# Nanobody swaps against coenzyme PQQ synthesis protein D

The target was coenzyme PQQ synthesis protein D (PqqD) from Cyanobacteriota.

Target sequence: MSLTTTISTNTTVVATPEQVSSDLAGESVILNLKTGMYFGLNEVGASIWNLLQQPRSVKDICDQILDQYEVESDQCEQDVLRLLNELVESDLIEIKDVATA

Starting nanobody, numbered sequentially along the chain: QVQLQESGGGLVQAGGSLRLSCAASGRTGSFYAMGWFRQAPGKEREFVAAVSKNGGNPYYADSVKGRFTISRDNAKNTVFLQMNSLKPEDTAVYYCAGTNGSLWSESPGSFDYWGKGTQVTVSS

Folding the sequences together gives this model.
């Protein structure tokens, strides 16, 4: 699936049920049950992952990260989208609402 | 400009040990994650081990679990791989890797910075 055509600020994403994850010292580790691959997330990535345990729009994710961290809004959006694209490529999140824009 | 430099490779008998080091130059901070990959002749580059900056999540490929130990010294921007009970199938070029991204995985694509590699040869 092409990531450049499916994720925008209005896109809603959620963690797939086909994984297990746990928090370790403010970071997260994830096992993809379909592929058997492990993933590690730093503190910011773990915060985003925790939001994704419920359906979230990209906009909502960015707003909440901006409230928690001292980061420029443009940089936050770029970083959030980068992580979300990596999570889609890794089959760790599902897109729930692609066409709302 | 960031560069990664491996050292400690060489020739060793099966059952022996080697310790690899990889130092990052041109940075004043630490990578979020550093790790090791290896590539045998004619094979794809494969994941060996990785560890986060806080050291709390070392992770190993199944083929090396229990024999290899990854560690890092954040003050020196250096990652180590202690390799014990070496087998001929461990023969490969070992590459150090690092990333400042939010995510790392067993995929080489999750790492942004790479060393030139160091040869490890395990004789039977």

Every structure and outcome here was predicted by computation, and none was measured in an assay.

## Swaps to D105 and M107

Changing S to D at position 105 and S to M at position 107 was expected to weaken binding greatly. In the binder's CDR3, S105 had rested against target F39, while S107 only grazed target M37. The mutant had no reliable pose. A charge beside the aromatic ring may have been costly, but neither swap was tested alone.

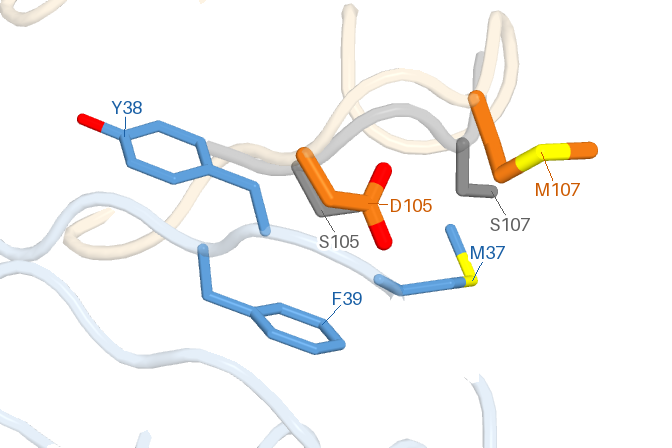
The swaps to D105 and M107 near target M37, Y38 and F39, with old side chains gray, new ones orange and target residues blue. Only one of the repeated predictions is pictured each time, with dashes for its possible hydrogen bonds; a bond that most other predictions lack is treated as absent in the text.

## Swaps to L102 and F106

With S to L at position 102 and E to F at position 106, the mutant was predicted to bind far less tightly than the parent sequence. Binder S102 had made a backbone hydrogen bond with target N42 and touched target L83, while binder E106 skirted target G36, M37 and Y38. The model could not place the mutant confidently, leaving the cause unresolved.

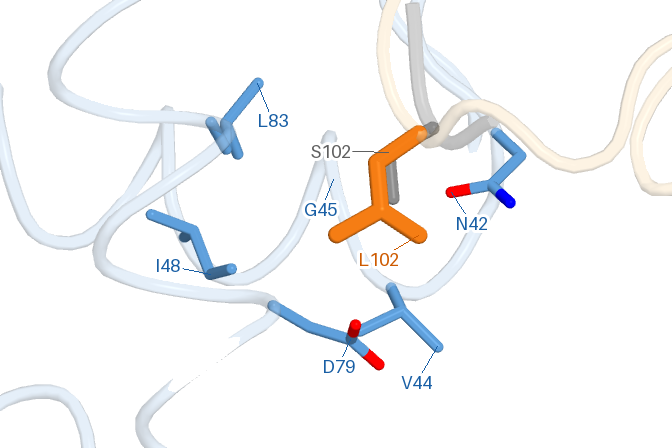
S to L at position 102, with target N42, V44, D79 and L83.

## Swaps to G102 and G107

The predicted effect of S to G at positions 102 and 107 was strongly negative. No dependable complex emerged. Glycine adds backbone freedom, so the pair may have loosened the CDR3 stretch that bonded to target N42.

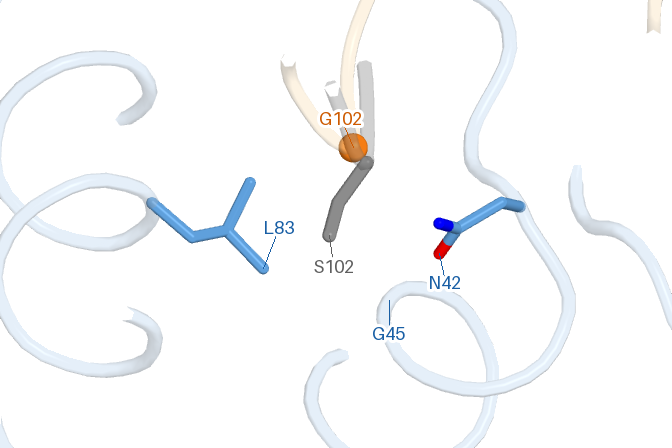
S to G at position 102, with target N42, G45 and L83.

## Swap to I103

The modeled complex suggested that L to I at position 103 left binding about unchanged. Isoleucine kept leucine's contacts with target F39, L41 and L83 and added target E86. This largely hydrophobic patch apparently accepted either shape, and the parent sequence was retained.

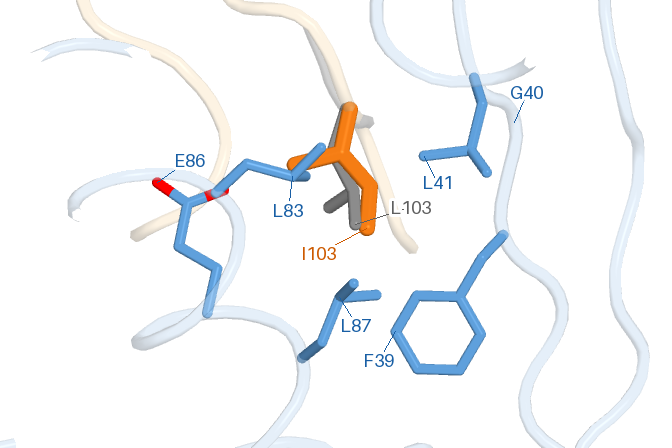
L to I at position 103, with target F39, L41, L83 and E86.

## Swap to D104

After W to D at position 104, the complex was predicted to form far less readily. Binder W104 had lain against target G40, the two also sharing a backbone hydrogen bond. Glycine leaves a flat, open surface that a broad ring can cover. A small, charged aspartate probably could not substitute, and the mutant's pose was uncertain.

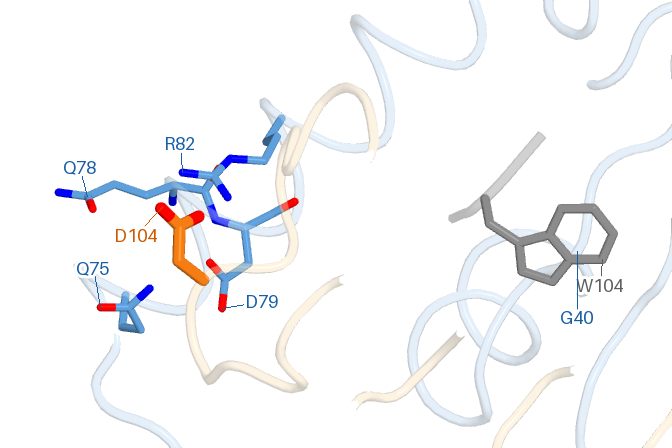
W to D at position 104, laid onto the parent's pose, with target G40, D79 and R82.

## Swaps to L57 and M102

Together, N to L at position 57 and S to M at position 102 were expected to improve binding. In CDR2, binder L57 gave up asparagine's hydrogen bond to target E27 but lay against target V29 as well as L24. Binder M102 kept the backbone bond to target N42 and reached beyond L83 to the target's helical V44, G45, I48 and D79. Both plausibly buried more nonpolar surface, though their shares were not separated. This mutant became the parent sequence.

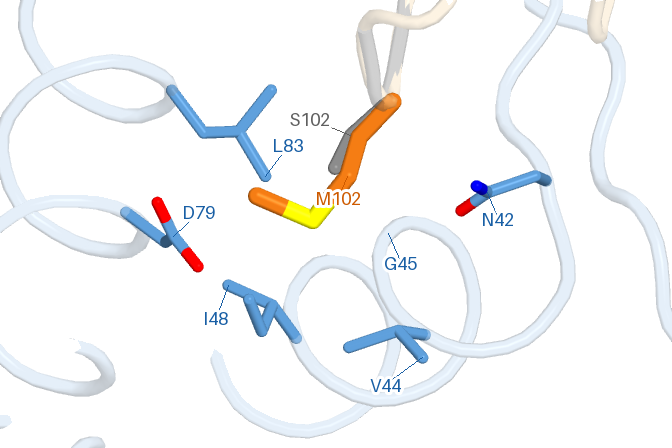
S to M at position 102, with target N42, V44, G45, I48, D79 and L83.

## Swaps to N52, G59 and W103

The mutant combining S to N at position 52, Y to G at position 59 and L to W at position 103 was predicted to bind more tightly than the parent sequence. Binder N52 traded serine's hydrogen bond to target E27 for packing there and bonds to the backbone of target S28 and L41. G59 lost most of tyrosine's contact with target Y38, which the binder's framework K65 now met. Binder W103 kept target F39 and L83 but exchanged L41 and L87 for R82 and E86, whose long side chains can flank a ring. No single swap could be credited, and all three were carried forward.

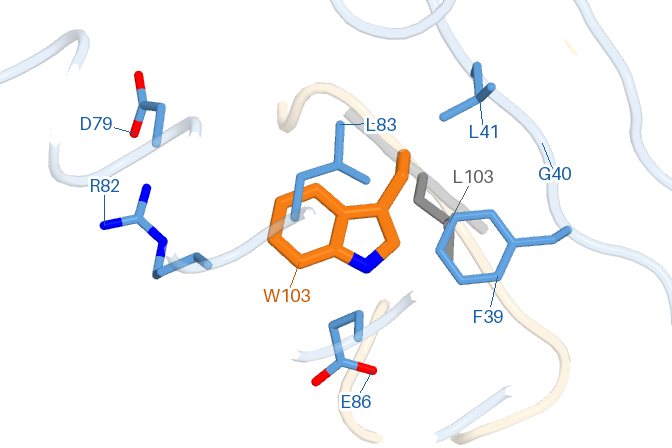
L to W at position 103, with target F39, R82, L83 and E86.

## Swaps to Y59 and P103

The computed effect of G to Y at position 59 with W to P at position 103 was strongly negative. The model found no convincing pose. Tyrosine had been tolerated at 59 earlier, so suspicion fell on proline, which removed the ring lying against target F39, R82, L83 and E86.

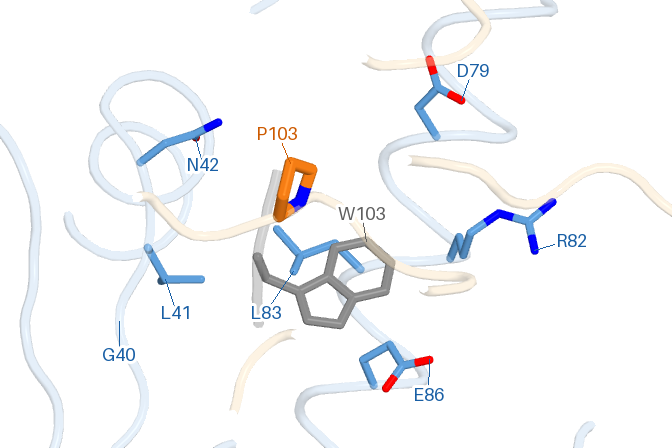
W to P at position 103, with target L41, R82, L83 and E86.

## Swaps to S54, R56 and A101

Modeling suggested that N to S at position 54, G to R at position 56 and G to A at position 101 loosened binding. Binder N54 had engaged target L24 and E27 through packing and several hydrogen bonds, of which S54 kept only a backbone bond to E27. Binder R56 gained contact with target L24, and A101, like glycine, hardly reached target N42. Binder N52 also lost its bond to target L41. The thinner CDR2 bond network was a plausible cause.

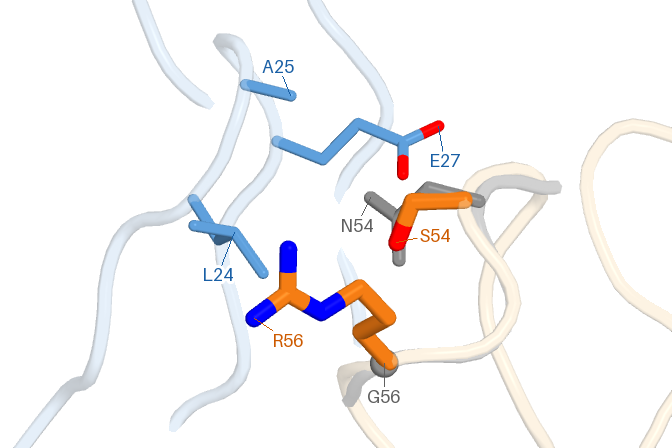
The swaps to S54 and R56, with target L24, A25 and E27.

## Swap to P103

With W to P at position 103 alone, the complex was predicted to form much less readily. No trustworthy pose remained, so proline was sufficient to disrupt the modeled interface. Besides removing the ring, it may have bent the backbone between binder M102 and W104, both hydrogen bonded to the target's backbone.

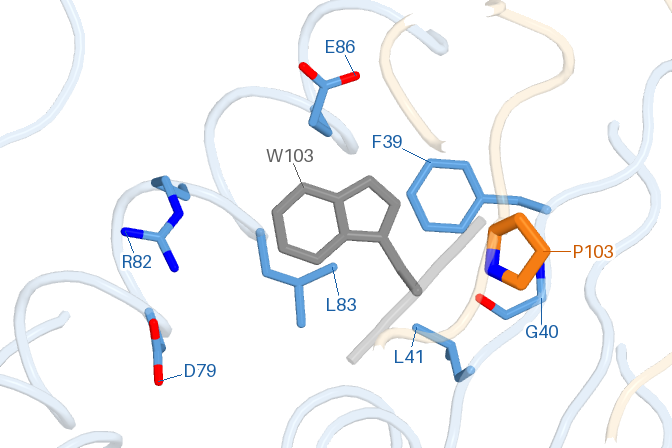
W to P at position 103, laid onto the parent's pose, with target F39, R82, L83 and E86.

## Swaps to E53 and P103

Pairing K to E at position 53 with W to P at position 103 was expected to weaken binding severely. Binder K53 had only brushed target E27, and a glutamate there might be repelled. However, proline alone had already left the pose unresolved, as it was here, so little could be learned about position 53.

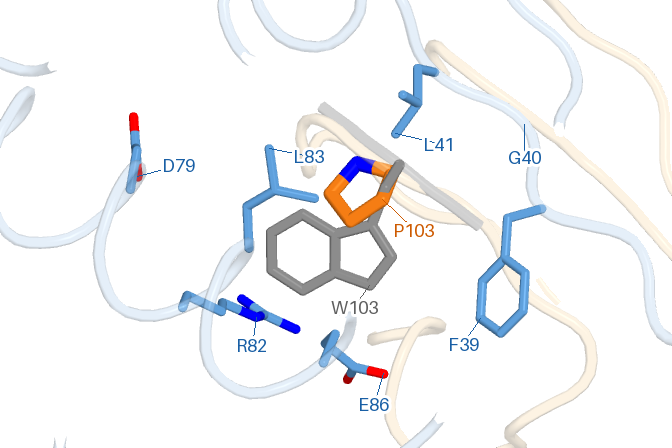
W to P at position 103, with target F39, R82, L83 and E86.

## Swap to M103

The mutant with W to M at position 103 was predicted to bind much less tightly than the parent sequence. Methionine kept target F39, L83 and E86 and gained L41 and L87, but lost R82. Binder K65 and E106 also lost their contacts with target Y38. The rigid ring may have steadied this parent's pose, although leucine and isoleucine had served in the starting design.

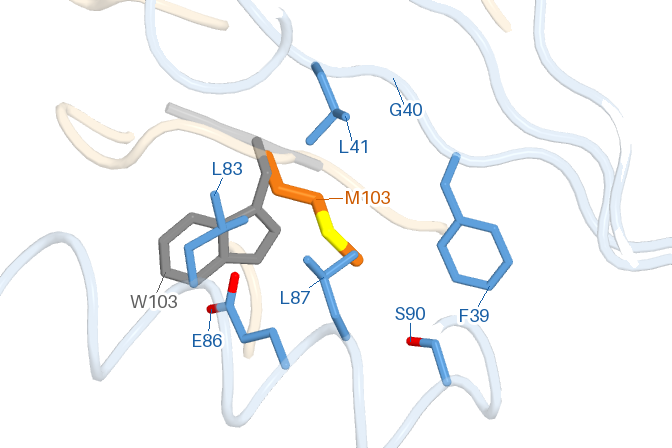
W to M at position 103, with target F39, L41, L83, E86 and L87.

## Swap to L105

The predicted effect of S to L at position 105 was strongly negative. Both residues touched target F39, so the contacts did not explain the loss. With the earlier aspartate mutant, it suggested that this site preferred a small, uncharged side chain.

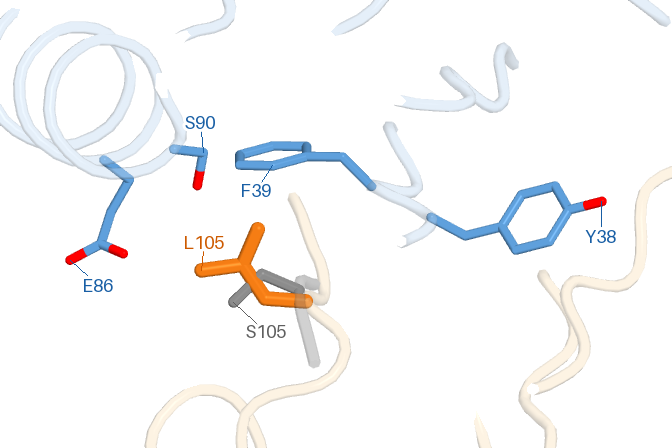
S to L at position 105, with target Y38, F39 and E86.

## Swaps to R53, Y54 and Q59

The model suggested that K to R at position 53, N to Y at position 54 and G to Q at position 59 greatly loosened binding. Binder R53 formed a salt bridge with target E27, and binder Q59 met target V29 and hydrogen bonded to target Y38. But binder Y54 made no stable contact where asparagine had held target L24 and E27. Binder N52 lost its bonds to target S28 and L41, and binder K65 left target Y38. The gains apparently could not offset these losses.

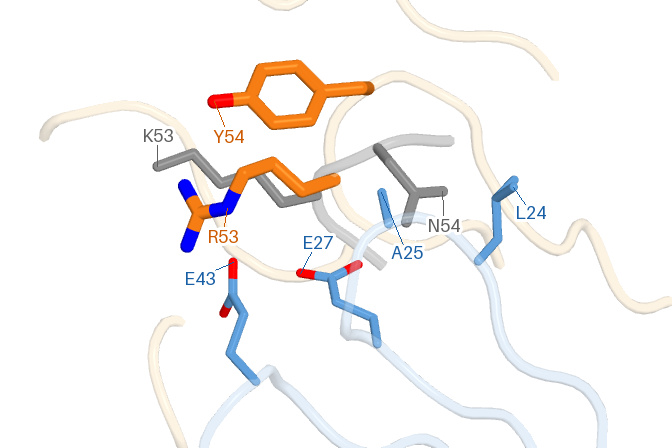
The swaps to Y54 and R53, with target L24, A25 and E27.

## Swap to S102

After M to S at position 102, the complex was predicted to form less readily. Serine preserved the backbone bond to target N42 but lost methionine's packing against target N42, V44, D79 and L83. This isolated the value of the longer side chain, which probably lay in filling the space between the target's helices.

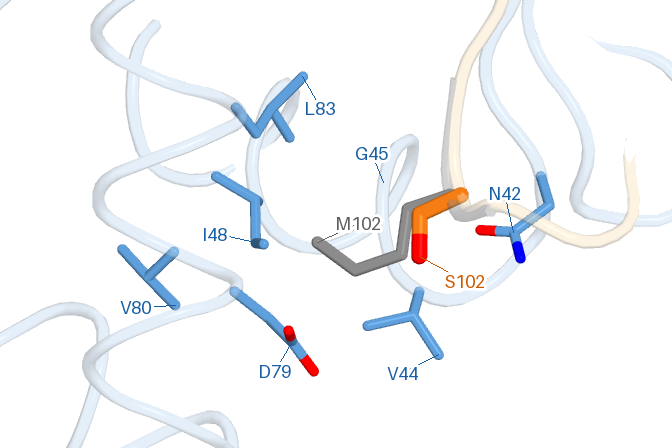
M to S at position 102, with target N42, V44, D79 and L83.

## Swap to W32

Changing Y to W at position 32 was expected to improve binding. In the parent's CDR1, Y32 touched only target N42, whereas the broader W32 covered target G40, L41 and N42. Binder M102 regained target G45 and binder W104 picked up target F39, though binder N52 lost its bond to target L41. Fuller coverage of the target strand probably explained the gain, and this mutant became the parent sequence.

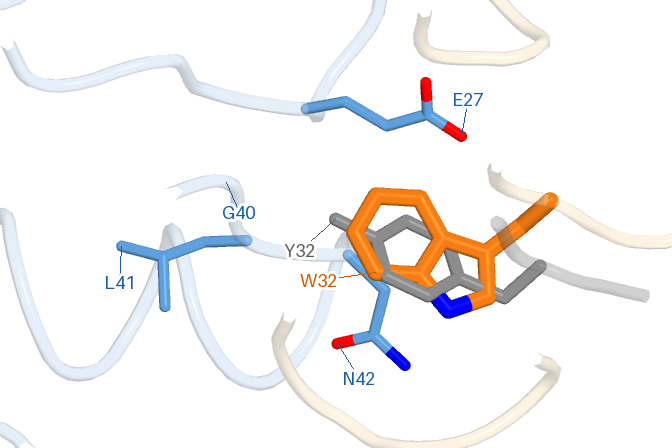
Y to W at position 32, with target G40, L41 and N42.

## Swaps to F103 and I106

With W to F at position 103 and E to I at position 106, the mutant was predicted to bind far less tightly than the parent sequence. Binder F103 met the same target residues as tryptophan. Binder I106 still touched target M37 but could not make glutamate's hydrogen bond to the backbone of target Y38, and binder W104 lost target F39. The missing bond, the smaller ring or both may have been responsible.

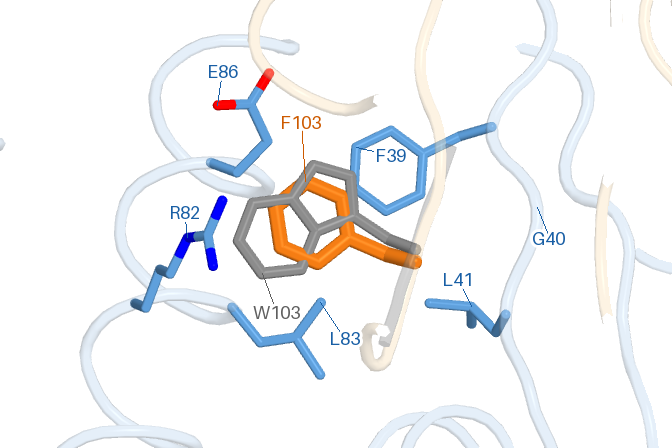
W to F at position 103, with target F39, R82, L83 and E86.

## Swaps to K102 and W106

The computed effect of M to K at position 102 with E to W at position 106 was strongly negative. The mutant could not be placed reliably. Lysine brought a charge to where methionine had met target G45, D79 and L83, while tryptophan removed the carboxylate that had bonded to target Y38. Either could have mattered.

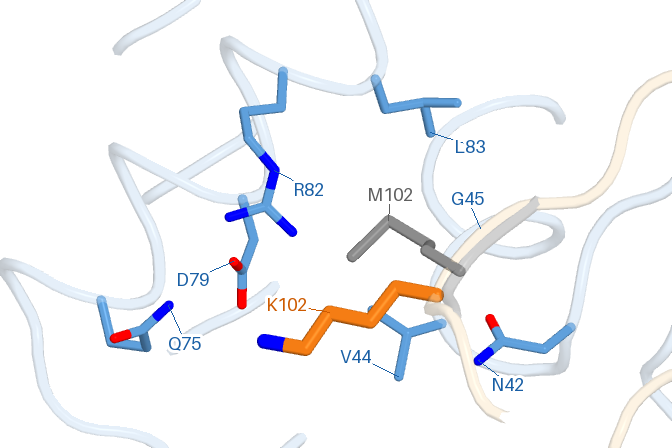
M to K at position 102, laid onto the parent's pose, with target G45, D79 and L83.

## The final design and what the target favored

The best design carried W32, N52, L57, G59, M102 and W103. It had a confidently modeled interface and was predicted to bind far better than the starting nanobody.

Final sequence: QVQLQESGGGLVQAGGSLRLSCAASGRTGSFWAMGWFRQAPGKEREFVAAVNKNGGLPGYADSVKGRFTISRDNAKNTVFLQMNSLKPEDTAVYYCAGTNGMWWSESPGSFDYWGKGTQVTVSS

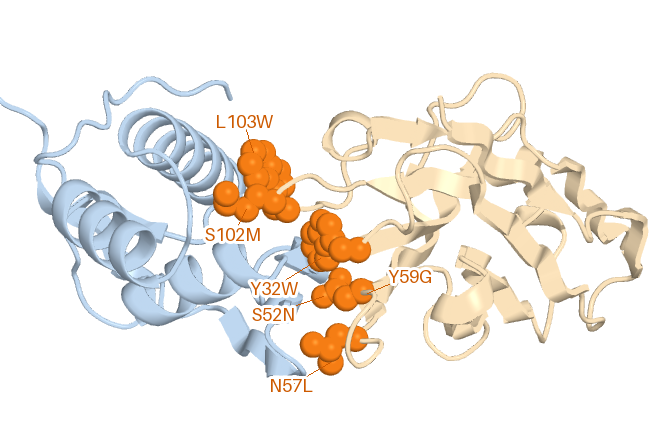
The final complex, with the target pale blue, the binder pale orange and side chains that differ from the start as orange spheres.

The predictions favored broad rings along the target strand from Y38 to L41, supplied by binder W32 and W104, with CDR3 backbone bonds to target G40 and N42. Against the target's helices, they favored a long, uncharged M102 near D79 and L83, and W103 spanning F39, R82, L83 and E86. In CDR2, they favored small amides at 52 and 54 to bond with target S28 and E27, and a nonpolar L57 against target L24 and V29, though these were never tested singly.

The predictions argued against proline or methionine in place of binder W103, aspartate at 104, leucine at 105 and a return to serine at 102. Every mutant that replaced binder N54 or E106 also fared worse, always alongside other swaps, so keeping their hydrogen bonds to target E27 and Y38 was the safer choice.